The surface that this nanobody covers on its target, a DUF6966 domain-containing protein from Gammaproteobacteria, consists of two helical stretches and the short loop joining them, with a second loop at the edge. All structures here are modelled, so every effect on binding is a prediction rather than a measurement.

Target sequence: MKNVTLLISEIEKIIELLVSVGETNWVGSFNNFRQKLDSTNAENLETLRSEILRVYGGMGSFSDLVLYEQGQPMIKENQKLDELRTELFRILNDR

Starting nanobody: QVQLQESGGGLVQPGGSLRLSCAASGFTIRSYVMYWVRQAPEKGLEWVSTILENDDSTYYKDSVKGRFTVSRDNAKNTLYLQMNSLKPEDAAQYYCATGGNGLSNLDYRGQGTQVTVSS

Here is the predicted structure of the unmutated complex.
Amino acid sequence: MKNVTLLISEIEKIIELLVSVGETNWVGSFNNFRQKLDSTNAENLETLRSEILRVYGGMGSFSDLVLYEQGQPMIKENQKLDELRTELFRILNDR
Amino acid sequence: QVQLQESGGGLVQPGGSLRLSCAASGFTIRSYVMYWVRQAPEKGLEWVSTILENDDSTYYKDSVKGRFTVSRDNAKNTLYLQMNSLKPEDAAQYYCATGGNGLSNLDYRGQGTQVTVSS
Repeated sequence: MKNVTLLISEIEKIIELLVSVGETNWVGSFNNFRQKLDSTNAENLETLRSEILRVYGGMGSFSDLVLYEQGQPMIKENQKLDELRTELFRILNDR
Repeated sequence: QVQLQESGGGLVQPGGSLRLSCAASGFTIRSYVMYWVRQAPEKGLEWVSTILENDDSTYYKDSVKGRFTVSRDNAKNTLYLQMNSLKPEDAAQYYCATGGNGLSNLDYRGQGTQVTVSS
């Protein structure tokens, strides 16, 4: 059903964007998710989906992340980030 | 006393290859996300490649994918960048780096090594 491969692919795109701008706070979290997805099975997948979904909620969440360079928002990179986190959210909710 | 020292740069013809090294001391390179960045004259720092701290997952700027390979040797505490099929636009001062948040705010960066590509 949901495609573990598709989740991993989207998470890798997120990690690539984050490392390309030197963001380090979320890189570790998403790499940990990717590693868990690599070793997951059907039993654990729903728990892992819920764990990943939790990064979208609350103040200071992944949804609130804005990429900055020298105090200025990075326009193209934030547009890409918006695209990637919207698509990941869609994939996580597509049962 | 964290120190990073890059080496292996030089003059190469287009299409040639170089292998850059980054010797680290004062910390264990395996435990940190490591970056290669570069800077051409009068330009800002540009991200080139990253290797993650928990596994050897690697990421590359699109323009170098398939030509460059980042790796590390944990026994020698050394980061490498193998650069193949070099182009004039790859000419720059190359740095290895770690720490911080943002390419301009990486806590530790070496002195760099110059890569020059000319016909």

Numbering is sequential along each chain, and residues belong to the binder unless assigned to the target. Initially, CDR2 lies across both target helices, from Ile15 to Gln35, while CDR3 hydrogen-bonds to the target's connecting turn, from Val21 to Thr24.

## Variant 1: L103T

Leu103 in CDR3 rests against target Val21 and Gly22 and shares a backbone hydrogen bond with the former. Against the starting design, predicted binding with L103T is far weaker, so leucine stays. No reliable complex emerges, perhaps because the shorter, more polar threonine cannot reproduce that packing.

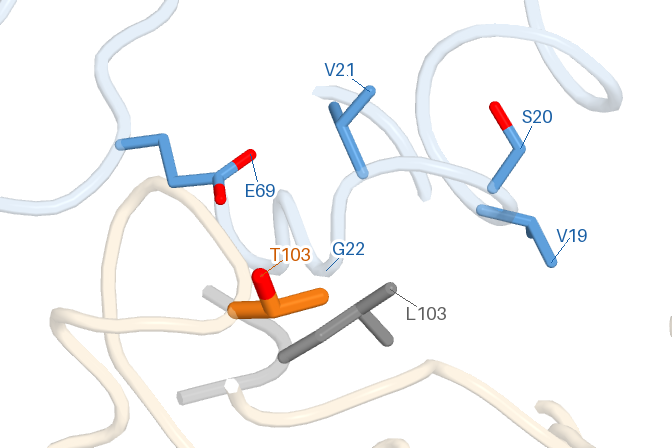
L103T near target Val21 and Gly22, with the old side chain gray, the new one orange and target residues blue. The close-ups each come from a single predicted structure, whose polar contacts are dashed; the text counts only contacts that most of the models share.

## Variant 2: R30S/E53P/N54F/S104N

Arg30 in CDR1 and Glu53 and Asn54 in CDR2 have no lasting target contact, while Ser104 in CDR3 hydrogen-bonds to target Glu69. The models suggest that these substitutions render the binder more potent, and the variant becomes the current lead.

Phe54 now lies against target Gln35, Pro53 grazes target Asn31, and Asn104 only brushes target Glu69 and Gln70. Target Thr24 gains hydrogen bonds from Tyr35, Gly99 and Gly100 while losing that from Asn101. The aromatic packing and rearranged bonds may both help, but no substitution can be credited alone.

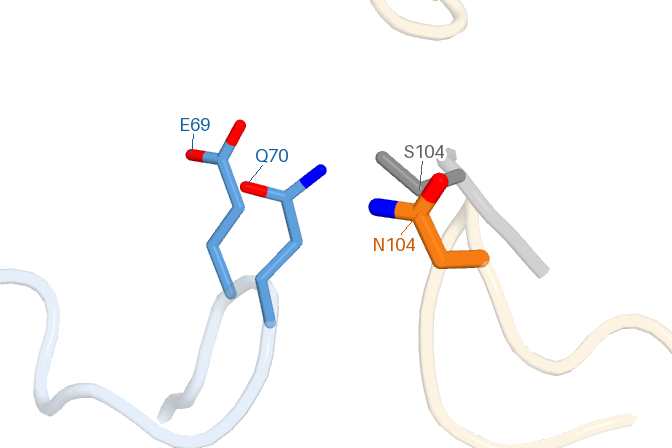
S104N beside target Glu69 and Gln70.

## Variant 3: V33I/L52I/F54N/N104S

Val33 in CDR1 covers target Thr24 and Val27, Leu52 and Phe54 meet target Asn31 and Gln35 respectively, and Asn104 skims the edge loop. The combination is predicted to be far inferior to the current lead and is dropped. Its placement is uncertain, but reshaping the side chains along the target's second helix may spoil their fit.

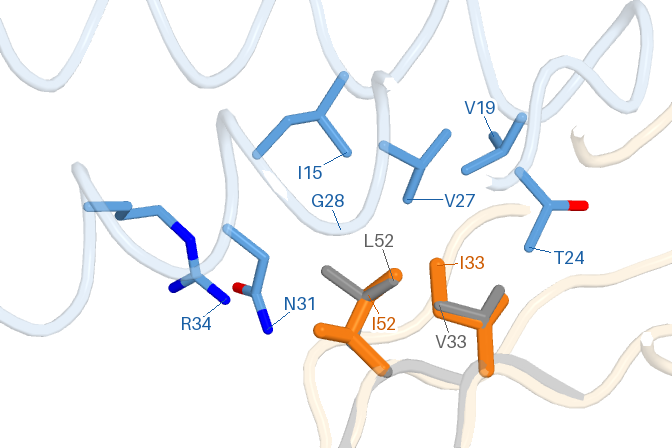
L52I and V33I overlaid on the earlier pose, near target Thr24, Val27 and Asn31.

## Variant 4: Y35T

Tyr35 in CDR1 contacts target Val19 and Gly22 and hydrogen-bonds to target Thr24. Compared with the current lead, Y35T gives stronger computed binding and is carried forward.

Thr35 hardly reaches target Thr24, but Trp47 gains a hydrogen bond to the target's Val19 backbone, and the Gly100 backbone now bonds to target Asn25. Some bonds to target Thr24 disappear, as does the salt bridge from Lys65 to target Glu16. Removing the bulky ring plausibly lets the binder settle better around the turn.

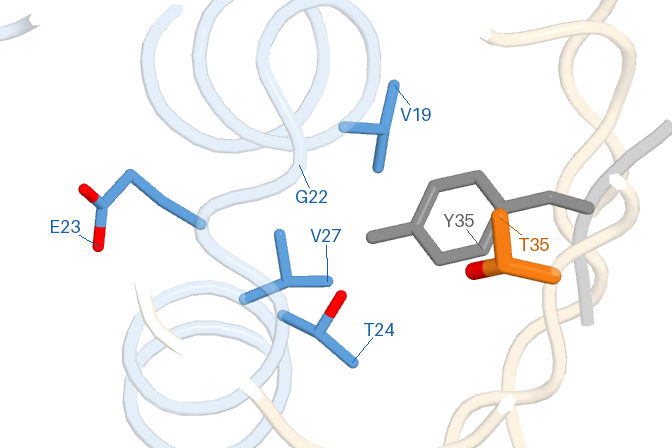
Y35T near target Val19, Gly22 and Thr24.

## Variant 5: T35N

Asparagine replaces Thr35, which only grazes target Thr24. T35N is expected to render the binder far less potent, so threonine remains. No dependable binding mode is found. The light contact does not explain this, nor does size alone, since the larger tyrosine is accommodated.

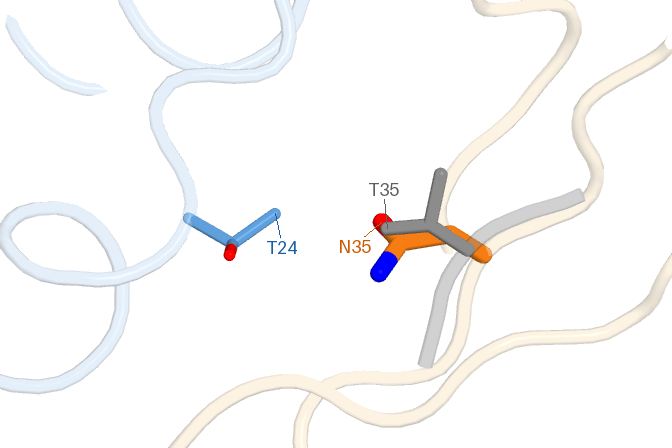
T35N beside target Thr24.

## Variant 6: P53D/F54N/N101G/N104S

Of these positions, only Phe54 has a substantial contact, with target Gln35. In predicted binding, the substitutions make the binder far inferior to the current lead and are discarded.

Asp53 and Asn54 make no lasting contact, Val33 leaves target Val27, and Gly100 loses its bonds to target Asn25. These losses apparently outweigh the gains, which include Ser104 bonding to target Glu69 and the restored Lys65 salt bridge.

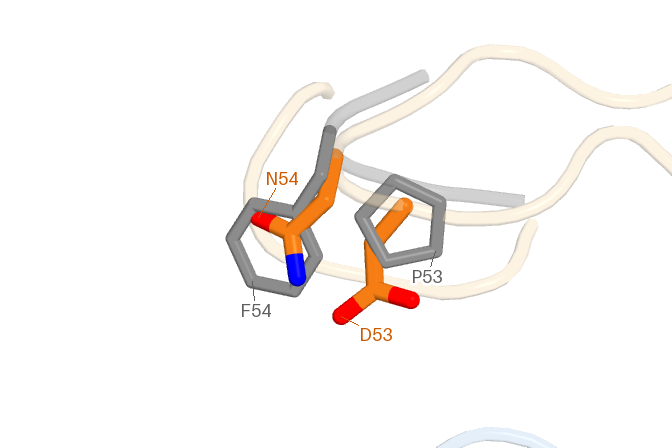
F54N and P53D, with the old binder overlaid on the new pose.

## Variant 7: T50R/S57D/G99S/N101H

Thr50 sits against target Val19, Ser57 brushes target Arg34, and Gly99 and Asn101 skim the turn. Modelled binding is far weaker than for the current lead, which stands. The complex is poorly defined; a long, charged arginine facing the target's nonpolar Val19 is one possible cause.

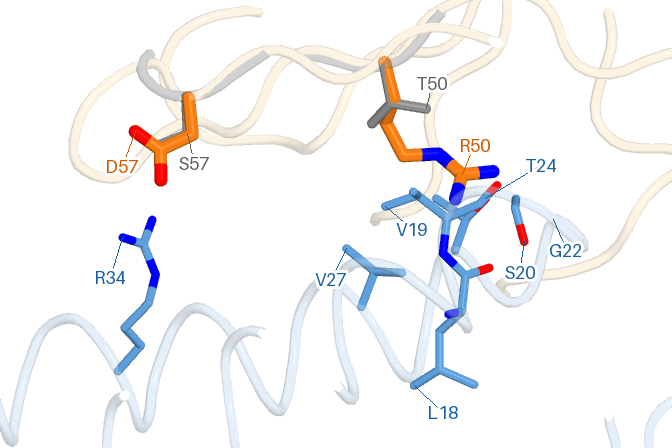
T50R and S57D overlaid on the earlier pose, near target Val19 and Arg34.

## Variant 8: N104F

Asn104 lightly touches target Glu69 and Gln70. By prediction, N104F renders the binder less potent, and it is not kept. Phe104 merely grazes target Tyr68, so the hydrophobic ring probably finds little to bury itself against.

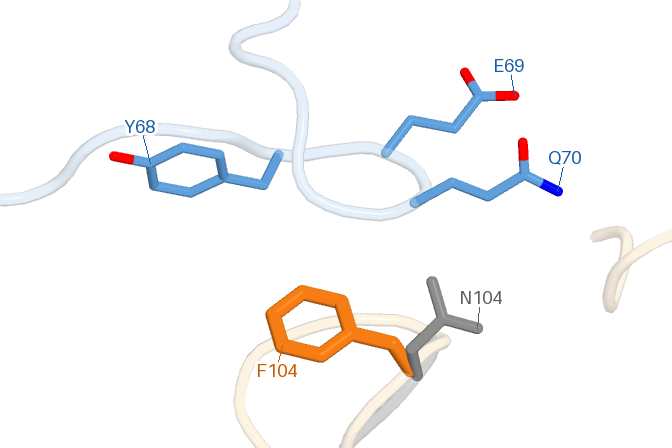
N104F beside target Tyr68, Glu69 and Gln70.

## Variant 9: P53R/T98V/G100I/N104L

The Gly100 backbone hydrogen-bonds to target Thr24 and Asn25, whereas Pro53, Thr98 and Asn104 make only marginal contacts. This set is computed to bind far worse than the current lead and is set aside. No clear pose results. Branched isoleucine may crowd the target's turn, although its effect is not isolated.

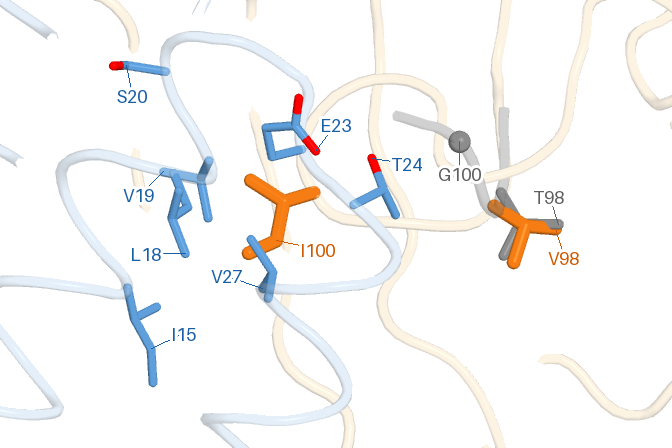
G100I and T98V overlaid on the earlier pose, near target Glu23, Thr24 and Val27.

## Variant 10: P53H

Pro53 just reaches target Asn31. Relative to the current lead, predicted binding with P53H is far weaker, and proline is retained. The binder cannot be placed reliably. Glutamate is accommodated here in the starting design, so the histidine ring may suit this part of CDR2 particularly poorly.

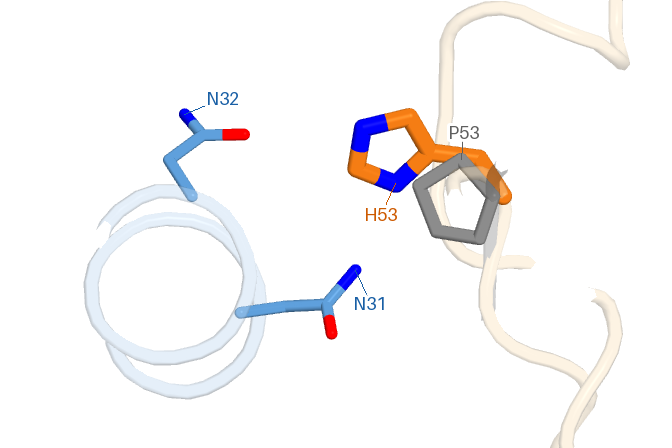
P53H overlaid on the earlier pose, near target Asn31 and Asn32.

## Variant 11: G102Q

Gly102 pairs its backbone with that of target Gly22. The model suggests that G102Q leaves the binder less potent, so glycine stays.

Gln102 hydrogen-bonds to target Glu23 and to the backbone of target Val66 and Tyr68, and rests against target Glu23 and Leu67. The original pairing is gone, however, and the contacts of a flexible side chain seemingly do not repay it.

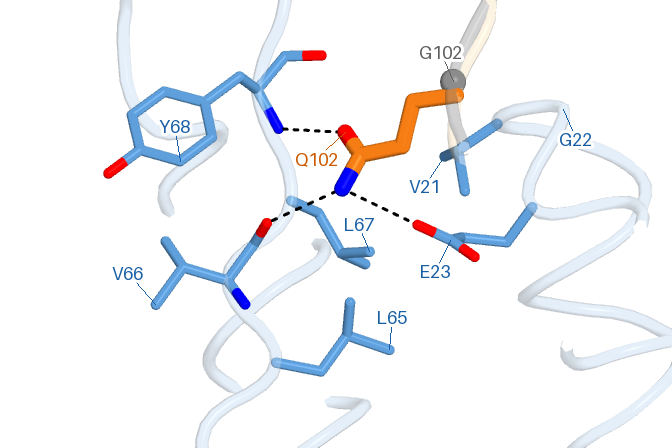
G102Q near target Gly22, Glu23, Val66, Leu67 and Tyr68.

## Variant 12: T35L/T50V/G100F/D107E

Thr35 grazes target Thr24, Thr50 meets target Val19, and both Gly100 and Asp107 hydrogen-bond to target Asn25. The variant's expected binding is far inferior, leaving the current lead unchanged. No trustworthy complex forms, possibly because larger side chains at positions 100 and 107 disrupt those bonds.

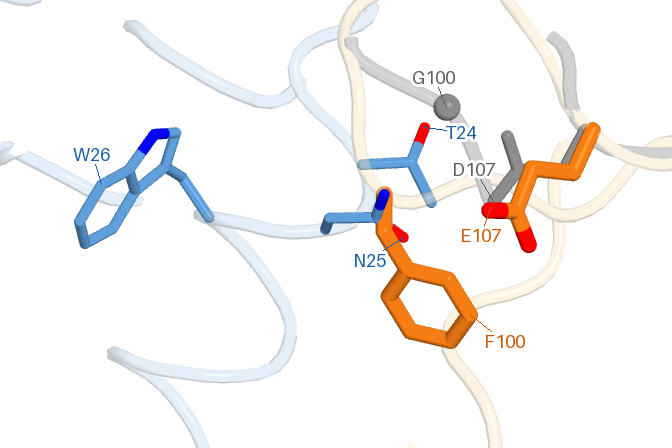
G100F and D107E overlaid on the earlier pose, near target Thr24, Asn25 and Trp26.

## Variant 13: I29F/Y32S/S57Q/N104S

Ile29 and Tyr32 in CDR1 lack persistent target contacts, Ser57 brushes target Arg34, and Asn104 skims the edge loop. Predicted binding is stronger, and this variant becomes the current lead.

Phe29 and Ser32 still make no lasting contact, while Gln57 and Ser104 only graze target Arg34 and Gln70 respectively. The contacts do not explain the gain, which might reflect a change in CDR1 conformation.

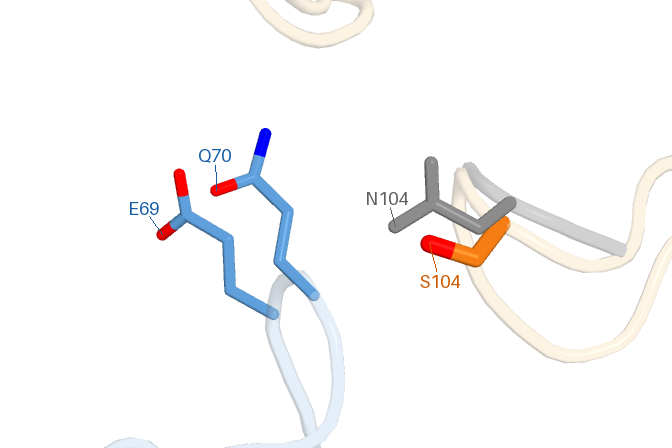
N104S beside target Glu69 and Gln70.

## Variant 14: L52R

Leu52 lies against target Asn31. L52R is predicted to render the binder far less potent and is rejected. No settled pose is obtained; arginine may be too long for this site, or be repelled by nearby target Arg34.

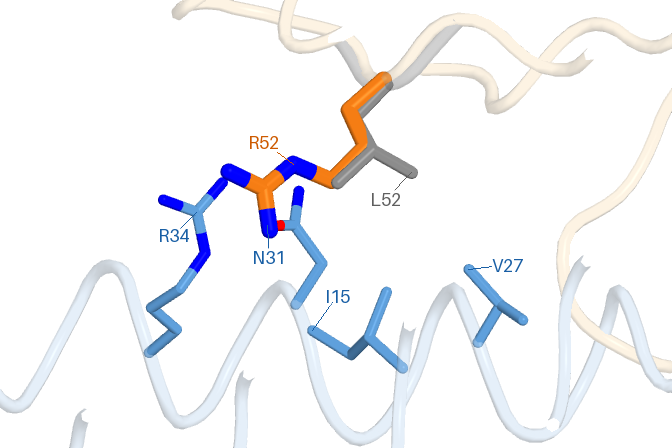
L52R overlaid on the earlier pose, near target Val27, Asn31 and Arg34.

## Variant 15: T50I/Y59K/G100L/N101Q

Thr50 and Tyr59 share target Val19, and the tyrosine also covers target Ile15 and Glu16. Gly100 bonds to the turn, which Asn101 brushes. In the models, these substitutions make binding far inferior to that of the current lead, and none is kept. The pose is unresolved, with lost aromatic packing and crowding at position 100 both plausible causes.

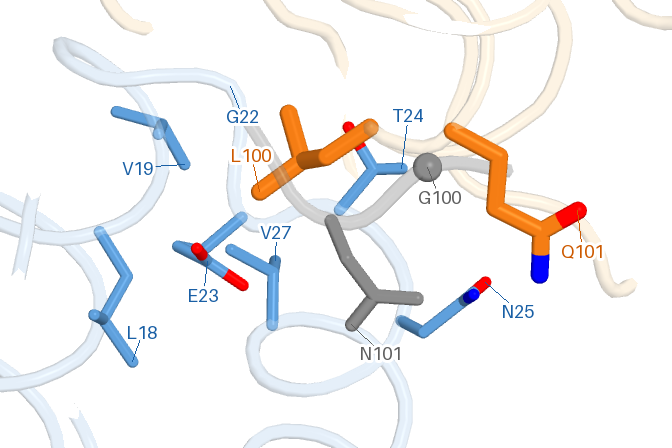
G100L and N101Q overlaid on the earlier pose, near target Gly22, Thr24 and Asn25.

## Variant 16: G100S

Serine replaces Gly100, whose backbone bonds to target Thr24 and Asn25. Against the current lead, computed binding is roughly equivalent, and glycine is retained.

Ser100 preserves those bonds and adds others to target Gly22 and Thr24. However, Trp47 and Leu103 lose their hydrogen bonds to the target backbone, and Leu52 no longer packs against target Asn31. The gains and losses appear to cancel.

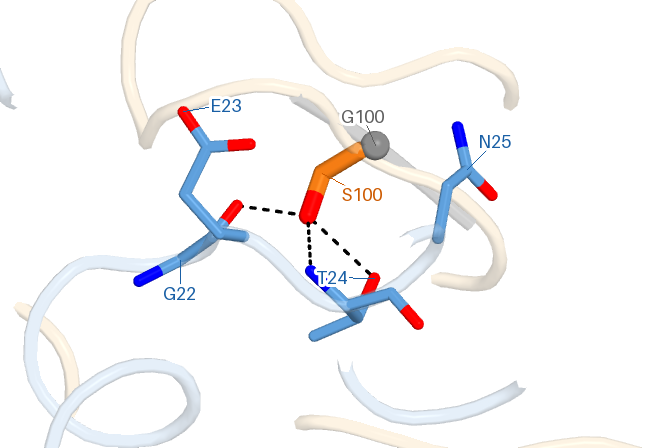
G100S beside target Gly22, Glu23, Thr24 and Asn25.

## What the target asks of a binder

The best design overall is variant 13, which carries I29F/R30S/Y32S/Y35T/E53P/N54F/S57Q and is predicted to bind far better than the starting nanobody, with a confidently modelled interface.

Final sequence: QVQLQESGGGLVQPGGSLRLSCAASGFTFSSSVMTWVRQAPEKGLEWVSTILPFDDQTYYKDSVKGRFTVSRDNAKNTLYLQMNSLKPEDAAQYYCATGGNGLSNLDYRGQGTQVTVSS

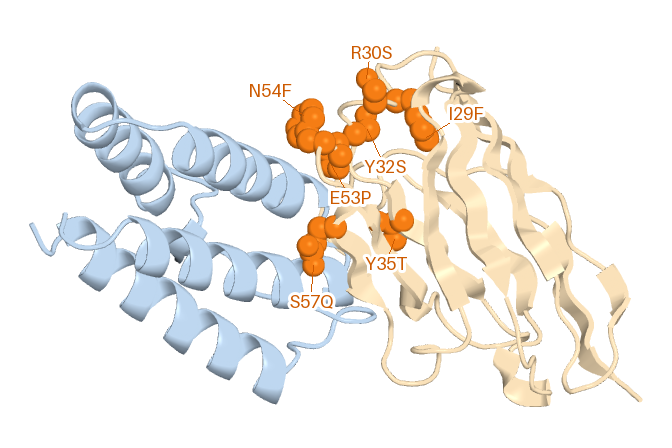
The final complex, with the target pale blue, the binder pale orange and side chains that differ from the start as orange spheres.

At the target's turn, the predictions favor backbone pairing with CDR3: glycine or serine at position 100, glycine at 102 and leucine at 103, with Asp107 bonding to target Asn25. Over the helices, they favor Trp47, Thr50 and Tyr59 around target Val19, and nonpolar Val33, Leu52 and Phe54 along target Val27, Asn31 and Gln35. Asp55 supplies a negative charge opposite target Arg34. Threonine at 35 and proline at 53 are preferred despite their light contacts.

The predictions disfavor asparagine at 35, arginine at 52, histidine at 53, glutamine at 102, threonine at 103 and phenylalanine at 104. Bulky residues at 100 also look unfavorable, though they appear only alongside other substitutions. Above all, the models favor preserving the close fit around the turn over adding side-chain contacts at its expense.